A phenylalanine on a target loop lies at the heart of this binding site, its ring touched by the tip of the binder and by successive turns of the binder's first helix. The target is an MBL fold metallo-hydrolase from Bacillales, and the binder is a helical minibinder of 86 residues.

Target sequence: MKTYLEPVVKNIYAFLVWDESWNSYNNCYLLLENNNIILIDSGKKEHSHLLFSALKKKGISKSDITHFIATHGHKDHIEAIQFLGEIEGYIHNQDVELIPENIRNKLNMKLPDNGPTVSNLECVLLGHHTKGSVFLYQRESKVLFCGDHICFFGEQLSGNVVDTGVWDREKYKQFVSEWSQNEEMREQHNFSLFIEGLKKITKYDVEYLCTGHGAVLKGKVNEFISDLLEFE

Starting binder: HSIYFRVRYLIASLRLEGKLEVKGRKNLTKNDEELIEEIAKKRMDKAREEIKKNFDLSDEEIEKRVKKGEERLREILREVIKEALK

Structure prediction before any mutation:
């Protein structure tokens, strides 16, 4: 399927768009909290009409979005906000330089290195994928949004987005194992900092892992992270 | 994510699936070159469709971009497979 709009938990939705040029989904998330409608990441500008159409089918106008939170400053996660009206847009200060000029004024609020932010979300700086990459955690639902710290690429999903993801976990473990054994790759992609980010995630009880690309993992997430840490 | 990171992920997946074997050898084979060609062509065919949808470019400009992208992707695939042989 080329697009999905699927609940993760009550009041949290995952929106995925298949990006044929990269052979992967682009993920963003919608949180419905009290009077706030929060968009976490946005996808590419050329896919924005698919996002807004899906939201409209759920009775949500793009003008109903009150807040935007970027997990990091790459264009495939922030570009679609150019089509939003006035919003409170959040990004970590270390990624400000990545923001395209035409949307910089929409991302004028800053995420903390560690601490509370919008709508009972906790923010923690990862700093690996980009200098300002963060994860966001909602304690009440045990949902963690890790951006591109952990991603799944390749095949289109044949089932639901929210899944145990056994095959995605095995592919990712193989990838991390090979990364850990390749001295050049460890240096080039900073394996130590990747591992430090995983250790920060282990401090949280995670039931759902909402990635930046691909499946949303349900269940035994902390066990999955512990398996990855064995490659340290 | 960079193209190198994505290609390394792809190569790891192919090894897990048994579609690329690097153990016990030191050099690229004809089969490796055929796999590289297949992946690059398939990826560029998809990219061509996306460029047509999203940009108002002539067919000549599209093919120039696609050819350049294919050459880069082949180089990267070859580099990453060579890394796995070490």

Nothing here is measured in a lab: every structure and every outcome is a model's prediction.

The phenylalanine is target Phe153, and its binder partners are His1, Arg6 and Tyr9. Binder helix 1 also lies along a helical stretch of the target that mixes aromatic residues (Trp167, Tyr172, Phe175, Trp179) with polar ones (Lys171, Gln174, Glu178). We compare each mutant with the baseline, the best design so far, from which it is made.

## Mutant 1: H1F and R43Y

After H1F and R43Y, predicted affinity is about level with the baseline. Phe1 touches the same target residues as the histidine: His129, Asp148, Cys151 and Phe153. In binder helix 2, Arg43's hydrogen bond to the backbone of target Ser21 gives way to one from Tyr43 to target Asn23. Binder Tyr9 also gains a hydrogen bond to the Phe153 backbone, with no evident benefit. Neither mutation is kept.

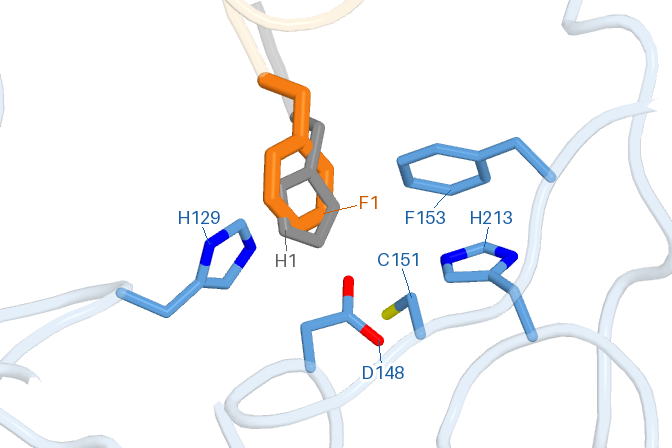
H1F, with the old side chain in gray, the new one in orange, and target His129, Asp148, Cys151, Phe153 and His213 in blue. The close-ups each come from a single predicted structure, whose polar contacts are dashed; the text goes by what most predictions agree on, which may be fewer bonds.

## Mutant 2: R8K and E83M

For predicted binding, R8K with E83M is very harmful. In the baseline, binder Arg8 rests on target Met185, while Glu83, in binder helix 3, sits near target Glu184. Removing that like-charge pairing looks sensible, but lysine lacks arginine's broad, flat end and may cover the methionine poorly. The mutant cannot be placed reliably, and we cannot apportion blame. Both mutations are dropped.

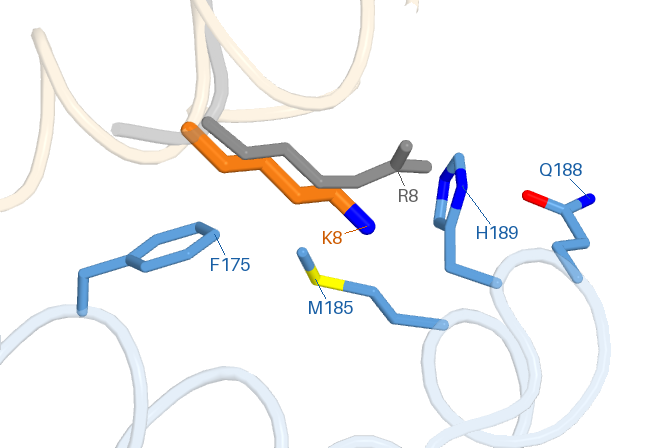
R8K beside target Phe175, Met185, Gln188 and His189.

## Mutant 3: F5L

With F5L, the binder is expected to bind less tightly. Phe5 projects from helix 1 against target Phe175, Trp179 and His189. Leucine's placement is uncertain, but a smaller, branched side chain plausibly fills this aromatic hollow less well than a ring. Phe5 stays.

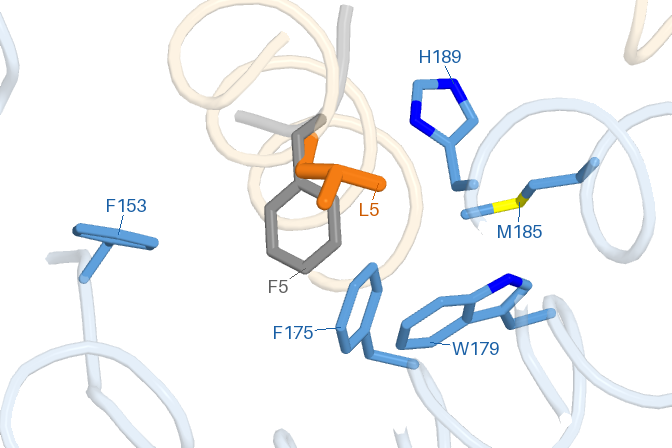
F5L among target Phe153, Phe175, Trp179, Met185 and His189.

## Mutant 4: R6A and R43Q

Versus the baseline, the R6A and R43Q mutant is predicted to be much the weaker binder. Binder Arg6 normally lies against target Trp22 and Phe153, hydrogen bonding to the Trp22 backbone and to Ser24. Alanine can offer neither that reach nor those side-chain bonds. Arg43's bond to target Ser21 is also at stake, however, and no dependable complex shows which matters. Both arginines remain.

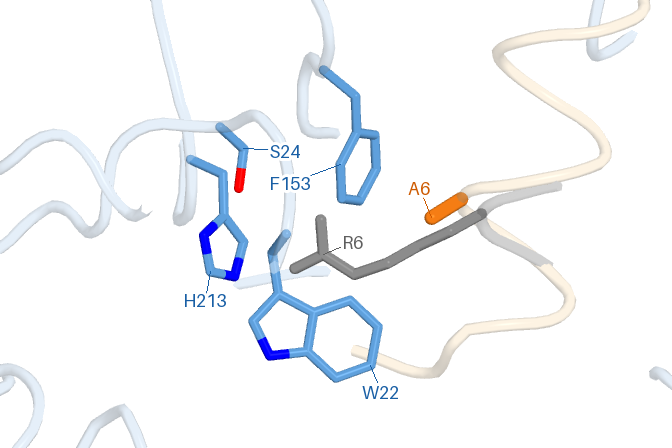
R6A near target Trp22, Ser24, Phe153 and His213.

## Mutant 5: R15E and L16E

By the model's reckoning, the R15E and L16E mutant binds far more weakly than the baseline. Binder Arg15 starts in a salt bridge with target Glu178, and Leu16 nestles among target Trp167, Glu170, Lys171 and Gln174. The new arrangement is unresolved, but added carboxylates near Glu170 and Glu178 would invite repulsion, and hydrophobic packing may suffer too. The pair is discarded.

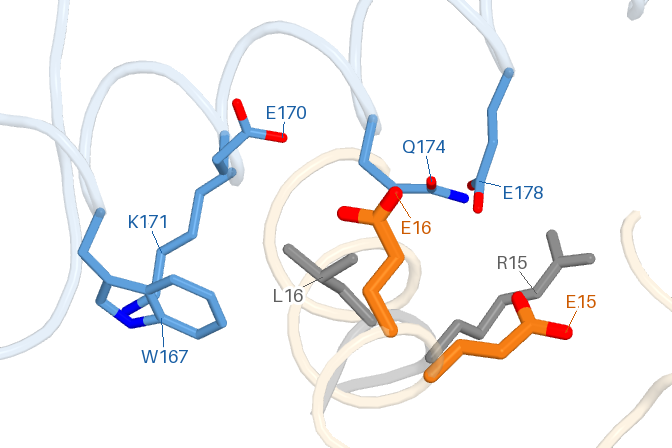
R15E and L16E laid onto the baseline's pose, with target Trp167, Glu170, Lys171, Gln174 and Glu178.

## Mutant 6: E17N and E83V

After E17N and E83V, computed affinity falls sharply. Binder Glu17 touches target Trp167 and pairs with Lys171 in the baseline, and neutral asparagine cannot make that salt bridge. Valine removes the charge near target Glu184, but its beta-branching generally suits helices poorly. Either could contribute, as the model settles on no clear binding mode. Neither is retained.

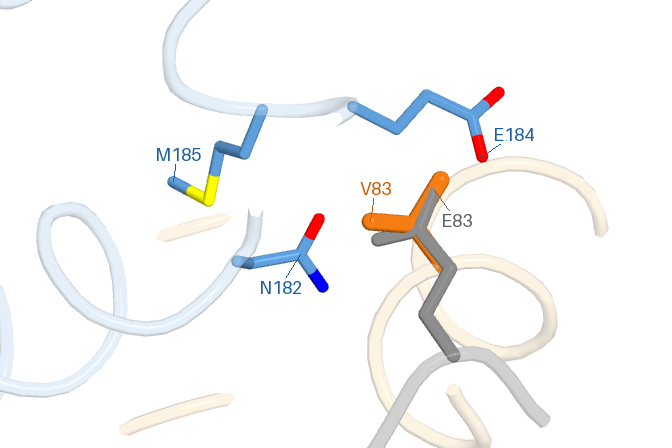
E83V near target Asn182, Glu184 and Met185.

## Mutant 7: Y9R

For modelled binding, Y9R makes little difference. Like tyrosine, Arg9 lies against target Phe153, Tyr172 and Phe175, and it adds a hydrogen bond to the Cys151 backbone. Its flat, cationic end suits aromatic faces, which may be why it can stand in for a ring.

The binder also shifts. Among other exchanges, its Arg6 gains a salt bridge with target Asp76 but loses the bond to Trp22, and its His1 leaves target Asp148 and Phe153 while gaining His189. The baseline keeps Tyr9.

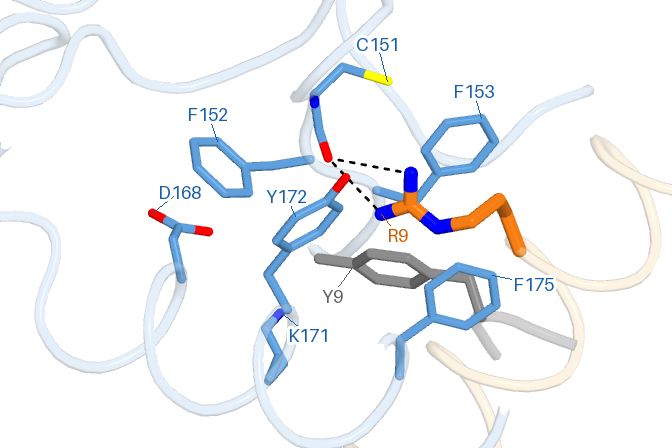
Y9R among target Cys151, Phe152, Phe153, Tyr172 and Phe175.

## Mutant 8: R15F

With R15F, the binder is predicted to hold the target much less tightly. Phenylalanine cannot reproduce Arg15's salt bridge with target Glu178, and where the ring would lie is unclear. In this baseline, it seems, nothing makes up for the lost pairing. The mutation is not adopted.

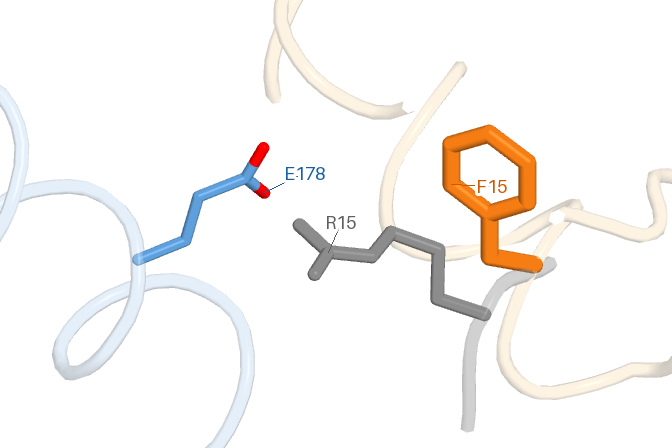
R15F beside target Glu178.

## Mutant 9: R6N and E83M

Against the baseline, the R6N and E83M mutant is modelled as a far weaker binder, with no well-defined position on the target. Asparagine can hydrogen bond, but is probably too short to span target Trp22 and Phe153 as Arg6 does. Met83 again removes the charge near target Glu184. Because E83M also appears in mutant 2, we cannot blame position 6 alone. The baseline stands.

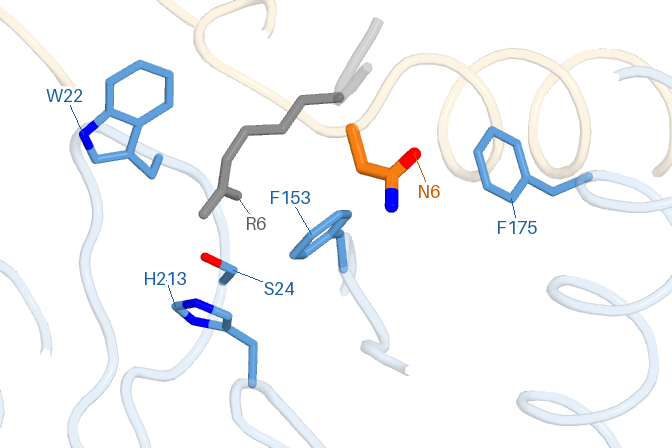
R6N laid onto the baseline's pose, with target Trp22, Ser24, Phe153, Phe175 and His213.

## Mutant 10: R8M and Y9W

In the model's estimate, R8M with Y9W makes a weaker binder than the baseline. Methionine removes the charge from the side chain resting on target Met185, while tryptophan may be too bulky for Tyr9's place among target Phe153, Tyr172 and Phe175. Without a trustworthy structure, neither explanation can be checked. Both mutations are set aside.

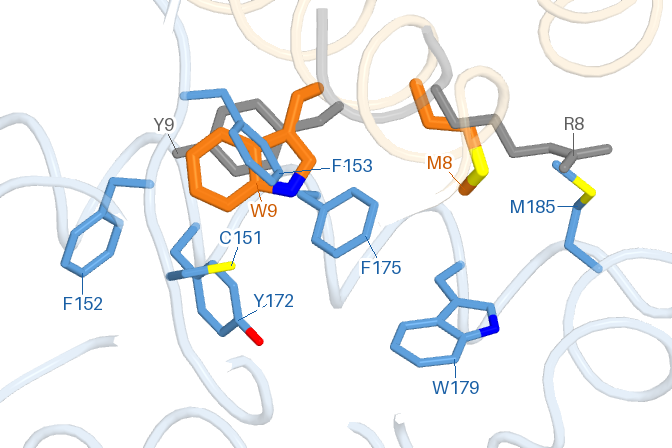
R8M and Y9W with target Phe153, Tyr172, Phe175, Trp179 and Met185.

## Mutant 11: H1F and G18A

After H1F and G18A, the binder shows a large gain in predicted affinity. Phe1 keeps the histidine's partners, and position 18, in helix 1, has no lasting target contact before or after. Nearby, binder Leu20 now meets target Trp167. Some contacts lapse, including Arg15's packing on target Glu178, though their salt bridge survives, and helix 2 contacts with target Ser21 and Asn23.

Alanine favors a helix more than glycine does, so it may steady this end of helix 1. The even result with H1F in mutant 1 fits that idea, but neither mutation is tested alone. Both enter the new baseline.

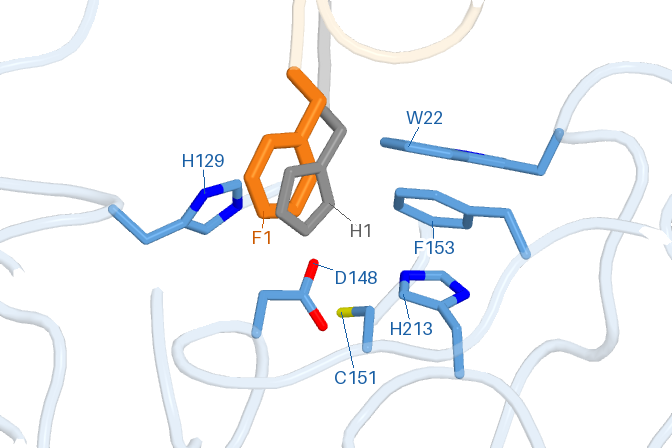
H1F among target Trp22, His129, Asp148, Cys151, Phe153 and His213.

## Mutant 12: Y9Q and E17L

For computed binding, Y9Q with E17L is highly damaging. In the new baseline, binder Tyr9 contacts target Phe152, Phe153, Tyr172 and Phe175, while Glu17 touches target Trp167 near the like charge of Glu155. Leucine would remove that repulsion, but glutamine may offer the aromatic cluster too little surface compared with tyrosine or arginine. The mutant's geometry is too uncertain to separate the effects, and neither mutation is kept.

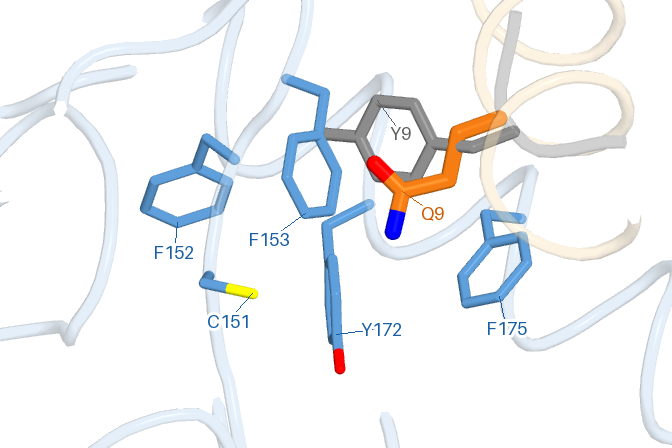
Y9Q among target Cys151, Phe152, Phe153, Tyr172 and Phe175.

## Mutant 13: Y4D

With Y4D, the binder is expected to bind more tightly. Tyr4, early in helix 1, has no consistent partner on the target, whereas Asp4 hydrogen bonds to target His189. The short carboxylate appears well placed for that bond, and negative charge near a helix's amino end may also stabilize it. Y4D joins the baseline.

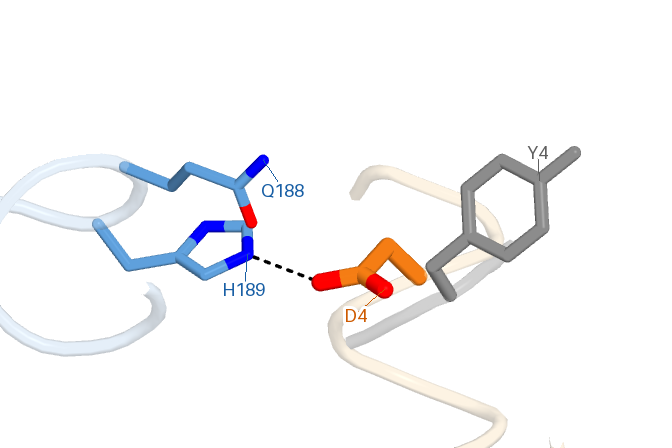
Y4D beside target Gln188 and His189.

## Mutant 14: D4E and L16W

Versus the baseline, the D4E and L16W mutant is predicted to be about as good a binder. The longer Glu4 loses the bond to target His189, while Trp16 keeps leucine's partners. Binder Glu17 leaves target Trp167 for a salt bridge with Lys171, which binder Ser13 now touches too. Gains and losses may cancel, so parity does not prove that each mutation is neutral. The baseline is unchanged.

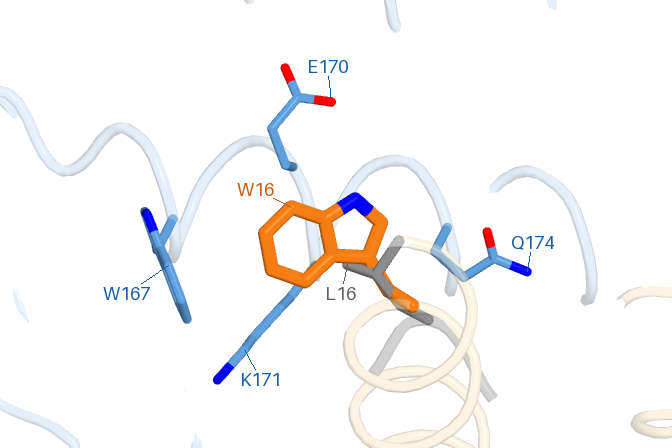
L16W against target Trp167, Glu170, Lys171 and Gln174.

## Mutant 15: L14M and R15F

By the model's reckoning, the L14M and R15F mutant is a far stronger binder than the baseline. Neither leucine nor methionine at position 14 steadily touches the target. Phe15 gives up the salt bridge and lies against target Gln174 and Glu178. Meanwhile Arg72, from binder helix 3, pairs with Glu178 and hydrogen bonds to target Gln181.

Recall that R15F alone does badly in mutant 8. A replacement partner for Glu178 may explain the reversal, but we cannot tell whether L14M or the earlier accepted mutations make it possible. Both mutations are kept.

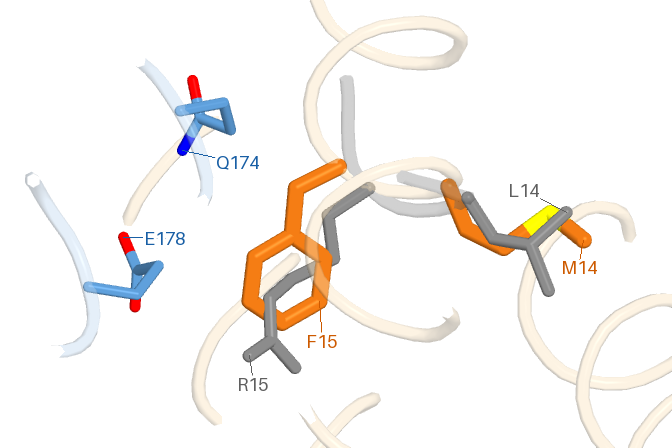
L14M and R15F with target Gln174 and Glu178.

## What this target wants

The best design overall is mutant 15, which carries H1F, Y4D, L14M, R15F and G18A. Its interface is confidently modelled, and its predicted binding is far better than the starting binder's.

Final binder: FSIDFRVRYLIASMFLEAKLEVKGRKNLTKNDEELIEEIAKKRMDKAREEIKKNFDLSDEEIEKRVKKGEERLREILREVIKEALK

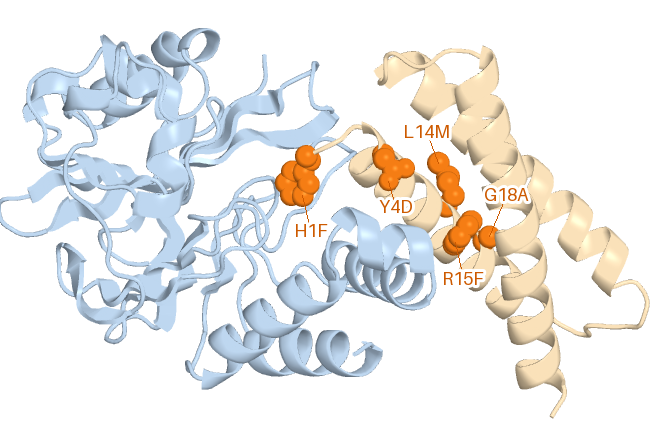
The final complex, with the target in pale blue, the binder in pale orange, and side chains that differ from the start as orange spheres.

The predictions favor a first helix that presents broad side chains to the target's aromatic residues: Phe5 against Phe175 and Trp179, Arg6 across Trp22 and Phe153, and tyrosine or arginine at position 9 against Phe153 and Tyr172. A ring at binder position 1 fits beside target His129, while Leu16 and Leu20 cover target Trp167, with tryptophan apparently tolerated at 16.

Around that core, they favor aspartate at binder position 4 for target His189 and a positive partner for target Glu178, whether Arg15 or, alongside Phe15, Arg72. Binder Met14 and Ala18 accompany the largest gains without steady target contact, so positions away from the interface deserve attention too.

The predictions disfavor leucine at position 5 and, on the less direct evidence of paired mutations, short side chains at 6, replacing Arg8, glutamine or tryptophan at 9, acids at 15 and 16, and removing Glu17 or Glu83. A nearby like charge is not reason enough to mutate a residue, and a salt bridge seems best surrendered only when another side chain can take it over.